Biochemist: The target is the endoribonuclease YbeY from Bacillota: MPLITAVVPEDLDVRMEWFELLQQVGEEMLDQEGMTGAEVSLLLTNDTHIHELNKKWRGIDAPTDVLSFALREGERILLPAEGQPELLGDVVISVPRAQIQAEKYDHSVERELAFLLTHGILHLLGYDHQTRSDAETMEIRQEAVLSDLGLGRRGRGV

The starting design is an 81-residue minibinder: QDDDDTADYLFLALKLQRAFRYMERGGEDDSIELVKAILEKEGKEDDEEAVKFLLFVMNQAKKFVLAMAEKAAKKEDDDDQ

Co-folded model of the target and the binder:
Amino acid sequence: MPLITAVVPEDLDVRMEWFELLQQVGEEMLDQEGMTGAEVSLLLTNDTHIHELNKKWRGIDAPTDVLSFALREGERILLPAEGQPELLGDVVISVPRAQIQAEKYDHSVERELAFLLTHGILHLLGYDHQTRSDAETMEIRQEAVLSDLGLGRRGRGV
Amino acid sequence: QDDDDTADYLFLALKLQRAFRYMERGGEDDSIELVKAILEKEGKEDDEEAVKFLLFVMNQAKKFVLAMAEKAAKKEDDDDQ
């Protein structure tokens, strides 16, 4: 299981099926990138919380849908154990923002959550999207995973 | 009403998740020690709300891991048909 997940606040509207899907998405993204067996810390939260994290820990006072914190941006793991999987860092997702964006882009919430997760993981692995070429590279890698899991764009998933 | 503490608590939750593998391997005592260690480093060992919050996050993560492990085990048994 590649994702270590928390949901805050407790009453956030999250489906159990989303956790199962996101585990599969995370596993396939990591496998594609040659990081089989690595782990990612996932926080599902709301717009207010992700904004406060963005402001305090990124210095960016702006709304966002996803944040990534590479392991070296935070503190070391307190008690690394021999034979433990490699931890890449954290991905934080606003579920309400993902719901709004899924409606805006005319696709499922499942696809939007998976898109944000794969985006966050690629950032933890050192990808960026500062240029058109870099953005295209990220999109291709994300869409390959999403399509393989039946979450492809309006096309056929088969 | 301490909205300025929310980002701190959320980041503590991320720190706990980063160390989650010890919680999975250890018993309940190891889990409590991990929460205490995180809070001590941040000078929050006396903050009862921080303690309650991190224990909530830890218990949630444990329940999720157990639920997924249970599904994986049942899938292997079914494949033995």

Where does it sit?

Structural biologist: Binder helix 1 runs from target H49, K56 and W57, across L43, F69 and D90, to the strand carrying I4 to A6. Helix 3 meets that strand and target M1, F19 and E20. All structures here are models, and every outcome is predicted from the modeled interface, not measured.

Biochemist: What do F11M and V65R do in round one?

Structural biologist: Binder F11 rests on target W57 and F69, and V65 on target M1. Computed binding goes up, so this becomes the working design. M11 keeps both aromatic partners, while R65 only grazes M1. Flexible methionine may fit more comfortably, but neither change is isolated.

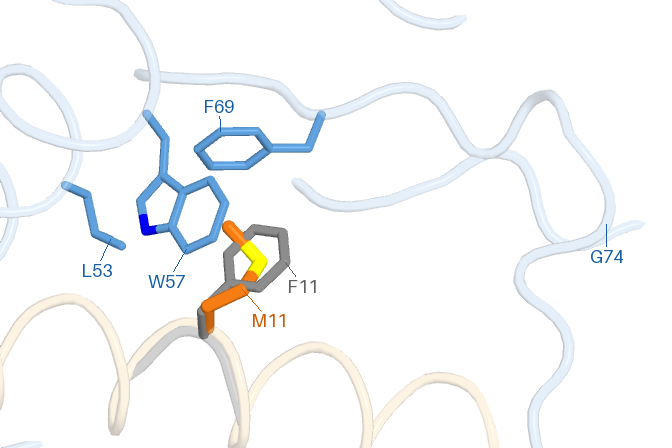
F11M beside target L53, W57 and F69, with the old side chain gray, the new one orange and target residues blue. Dashes in these pictures mark polar contacts in a single prediction; the text counts only contacts that most of the models share.

Biochemist: Next, D4E with F53V?

Structural biologist: Binder D4 brushes target K56, and F53 lies against target V8. Computed binding goes down sharply. E4 still brushes K56, but V53 has no steady partner, and other helix 3 contacts with target A6, V7 and E20 disappear. Losing the ring may loosen that helix.

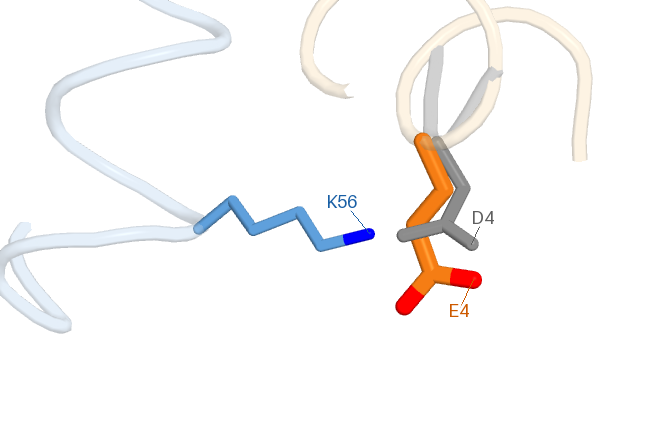
D4E beside target K56.

Biochemist: And K15E alone?

Structural biologist: Binder K15 hardly reaches target I77. Computed binding holds level, so the working design keeps lysine. E15 makes no lasting contact, which suggests this position is too peripheral for charge to matter much.

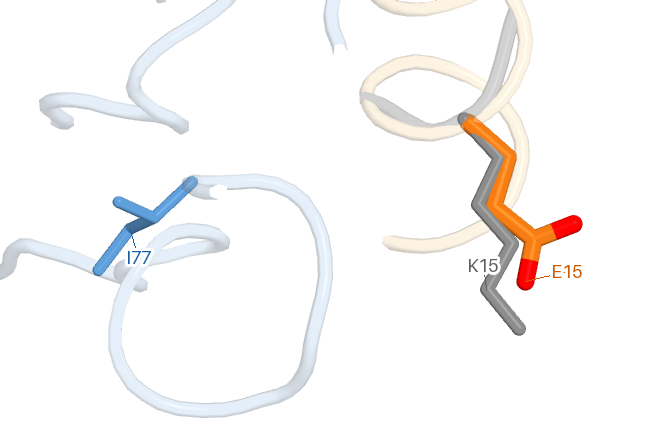
K15E near target I77.

Biochemist: How about R21D and V57F?

Structural biologist: Binder R21 forms a salt bridge with target E39, and V57 skims target A6 and V8. Computed binding goes far down. D21 lies against target I4, F57 presses on A6 and V8, and the binder shifts, losing contacts near the start of helix 1. The missing bridge or the added bulk could be responsible.

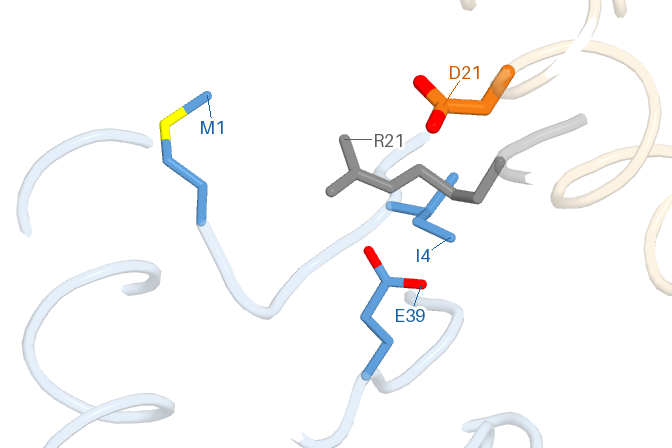
R21D with target M1, I4 and E39.

Biochemist: Round five brings D8F, Q17Y and R18F. What do they replace?

Structural biologist: Binder D8 pairs with target K56, and R18 with target E75 and D90. Q17 hydrogen-bonds to target S41 and the backbone of A6 and L42. Down goes computed binding, by a wide margin, and the model cannot place the binder reliably. Trading three polar anchors for rings probably costs too much, though their shares are unknown.

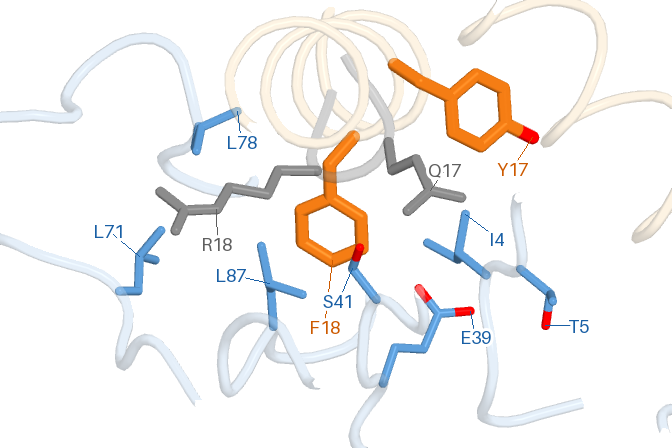
R18F and Q17Y among target I4, T5, S41, L71 and L87.

Biochemist: What happens with L14R?

Structural biologist: Binder L14 nestles among target L43, F69, D90 and V92. This single change takes computed binding steeply down, leaving no trustworthy pose. Although D90 is nearby, the pocket is mostly hydrophobic and probably cannot accommodate a long, charged side chain.

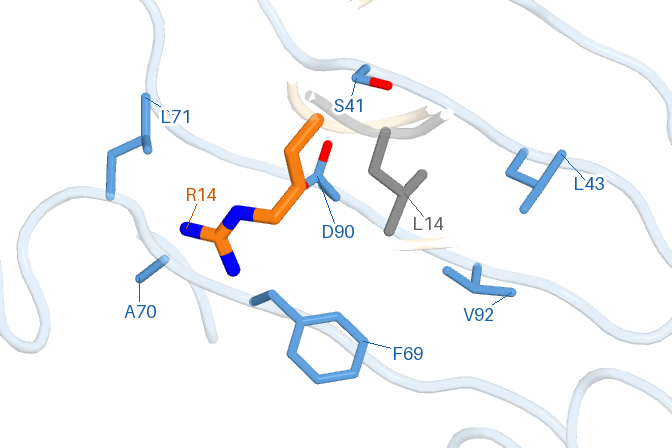
L14R amid target L43, F69, D90 and V92.

Biochemist: Then D3T, R18K and M23E?

Structural biologist: Binder D3 sits against the like-charged target E52, and M23 has no regular partner. R18 lies on target L71 and L87 while bridging to E75 and D90. Computed binding is essentially unchanged, and nothing carries forward. T3 still touches E52, E23 stays free, and K18 preserves both bridges, though binder L14 loses target F69 and V92. Lysine seems a workable substitute.

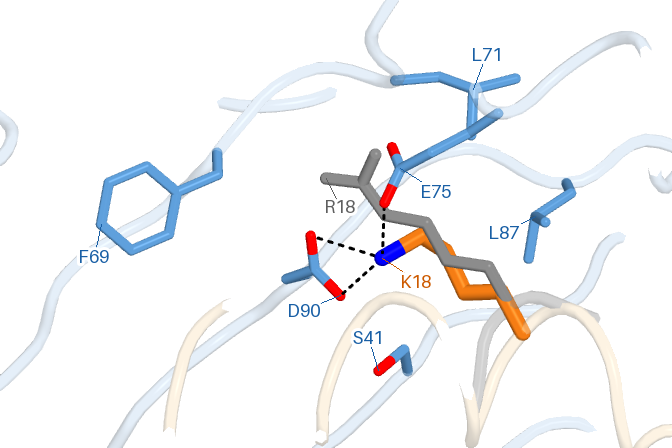
R18K with target L71, E75, L87 and D90.

Biochemist: What about R18I together with F53W?

Structural biologist: Binder R18 holds those same bridges, and F53 covers target V8. Computed binding goes a long way down, and the binder's placement becomes uncertain. Isoleucine cannot pair with the acids, and tryptophan may be too large, so either could contribute.

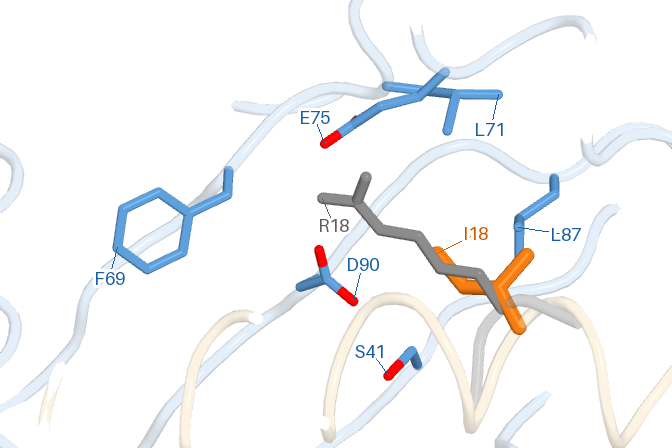
R18I with target L71, E75, L87 and D90.

Biochemist: Round nine is F64I. Where is that ring?

Structural biologist: In the working design, binder F64 contacts target T5, V7 and F19. With isoleucine, computed binding goes up, and the change is kept. I64 retains T5 and F19, while binder Q17 swaps a backbone hydrogen bond from target A6 to I4. A smaller hydrophobic group may let the helices settle better against the strand.

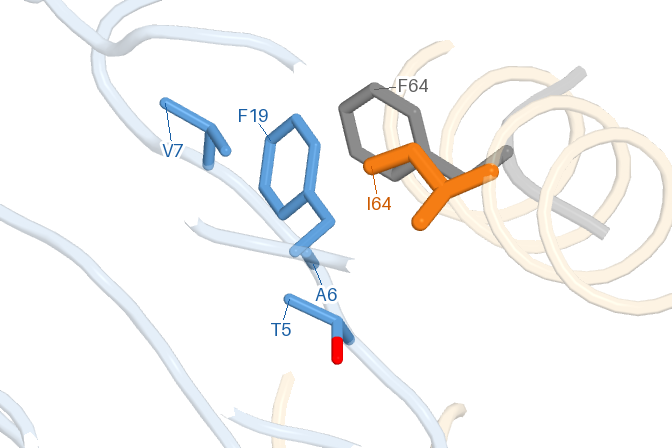
F64I beside target T5, V7 and F19.

Biochemist: How do R65E, A69G and K75F fare?

Structural biologist: Binder R65 now hydrogen-bonds to the backbone of target M1 and L3 and pairs with E39. A69 grazes target M1, and K75 grazes target E20 and Q24. The trio sends computed binding down. E65 and G69 make only glancing contact, and F75 nothing steady. Glutamate cannot replace arginine's bonds, and glycine may also weaken the helix.

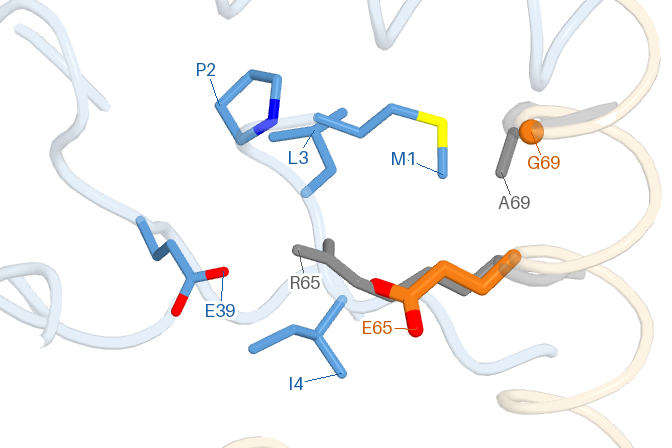
R65E and A69G near target M1, L3 and E39.

Biochemist: And Q17M, F56Y and Q60E?

Structural biologist: Binder Q17 hydrogen-bonds to target I4, S41 and L42, and F56 leans on target E10. Q60 touches target A6 and bonds to the V7 backbone. Computed binding stays about where it is, so the working design stands. M17 spreads over target I4, T5, A6, S41 and L42. Y56 gains a bond to the V7 backbone, while E60 loses its own. Gains and losses may cancel.

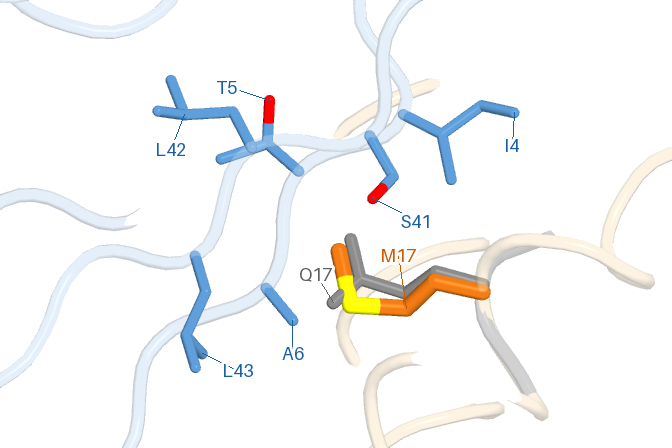
Q17M among target I4, T5, A6, S41 and L42.

Biochemist: What comes of A7V with R21V?

Structural biologist: Binder A7 sits against target E52 and K56, while R21 engages target E39 and the P85 backbone. Here computed binding goes down. V7 adds target L53 and V21 meets target I4 and L87, but binder M11 slips off target F69. The new packing apparently cannot make up for that loss and arginine's polar bonds.

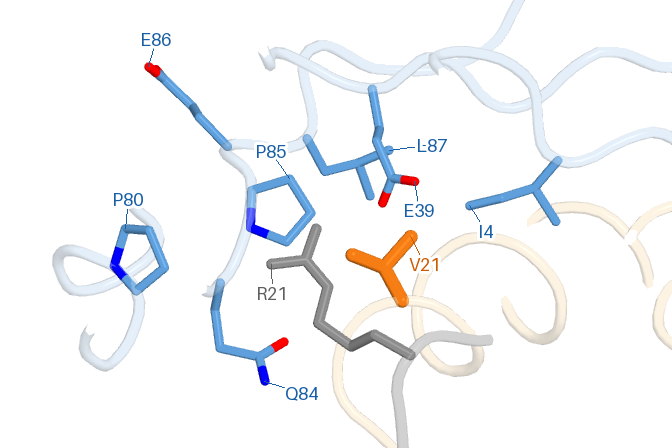
R21V near target I4, E39, P85 and L87.

Biochemist: Round thirteen has M11I, F20L and R21H.

Structural biologist: Binder M11 spans target W57 and F69, F20 rests on target I4, and R21 is bonded as before. Together they bring computed binding down. I11 keeps only W57, and L20 loses steady contact. H21 hydrogen-bonds to E39 and the P85 backbone but forms no salt bridge. Shorter reach and lost charge are both plausible causes.

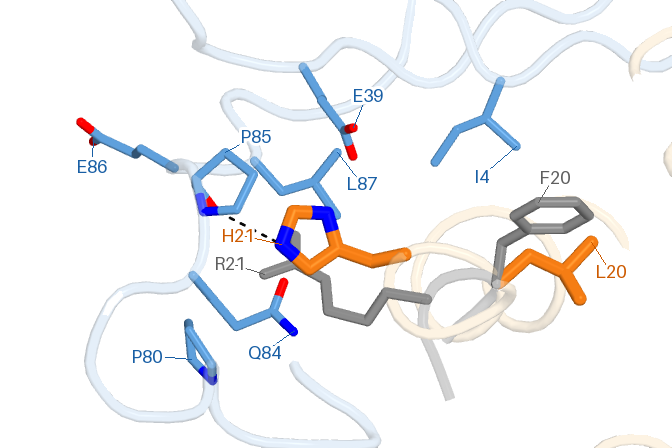
R21H and F20L near target I4, E39, P85 and L87.

Biochemist: What of D3E, A7F and R18F?

Structural biologist: Binder D3 and A7 both touch target E52, A7 also meets target K56, and R18 bridges to target E75 and D90. Computed binding goes down heavily, with no dependable pose. Every hydrophobic replacement at 18 so far has ended this way, always alongside other changes. Here a ring at 7 could also crowd the target helix.

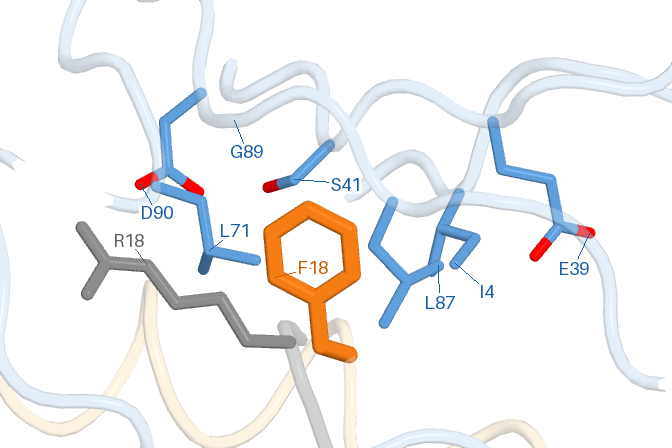
R18F near target S41, L71, L87 and D90.

Biochemist: And D3P, D5K and Q17M?

Structural biologist: Binder D3 lies beside the acidic target E52, D5 has no stable contact, and Q17 bonds to target I4, S41 and L42. Computed binding goes up, and all three join the working design. P3 touches E52 without repelling it, K5 remains free, and M17 again covers target I4 to A6, S41 and L42. Better packing and less repulsion may both help. Q17M also appeared in a level round, so it cannot take sole credit.

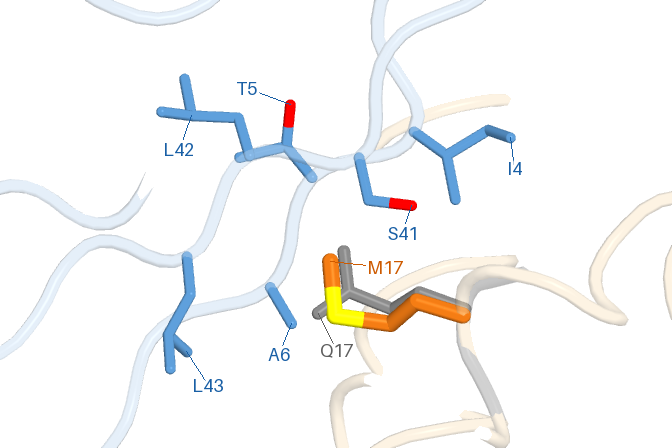
Q17M against target I4, T5, A6, S41 and L42.

Biochemist: What do T6L, A61V and M68L do?

Structural biologist: Binder T6 touches target H49, A61 skims target T5, and M68 lies on target M1, F19, E20 and Q23. There is no real movement in computed binding, and the changes are dropped. L6 keeps H49, V61 reaches target I4, and L68 adds target M16. Binder L10, Q60 and R65 each lose a contact, perhaps offsetting the gains.

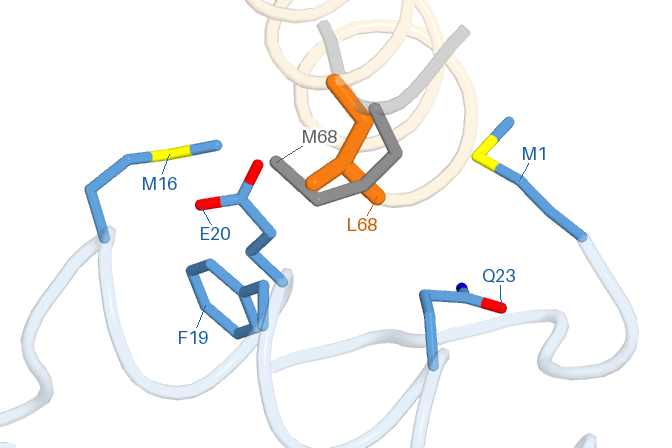
M68L among target M1, M16, F19, E20 and Q23.

Biochemist: Which design comes out best overall?

Structural biologist: The one from round fifteen, carrying D3P, D5K, F11M, Q17M, F64I and V65R. Its computed binding is far above the start, and its interface is predicted with confidence: QDPDKTADYLMLALKLMRAFRYMERGGEDDSIELVKAILEKEGKEDDEEAVKFLLFVMNQAKKIRLAMAEKAAKKEDDDDQ

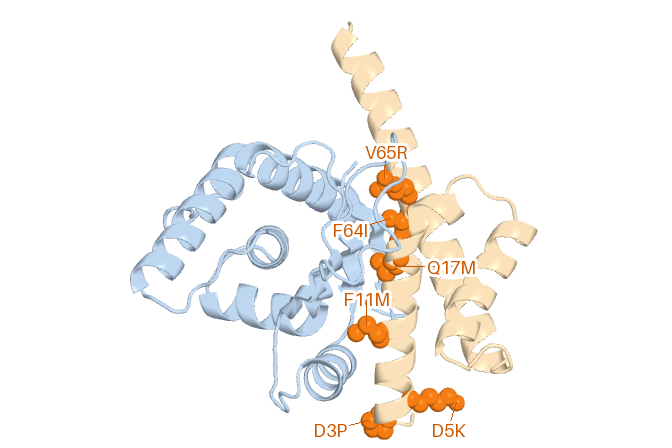
The whole final complex, with the target pale blue, the binder pale orange and side chains that differ from the start as orange spheres.

Biochemist: So what does this target want from a binder?

Structural biologist: The predictions favor a hydrophobic core with charged partners around it. On binder helix 1, that means leucine at 14 in the pocket by target L43 and F69, methionine at 11 reaching target W57 and F69, and methionine at 17 along the strands. They favor a positive residue at 18 for target D90, arginine at 21 and 65 for target E39, and aspartate at 8 for target K56. Phenylalanine is favored at binder 20 and 53, over target I4 and V8, and isoleucine at 64 against target T5 and F19.

They argue against arginine at 14, hydrophobic residues at 18, and giving up the positive charge at 21 or 65. Only the results at 14 and 64, and the tolerance at 15, rest on single changes, so the other preferences are less certain.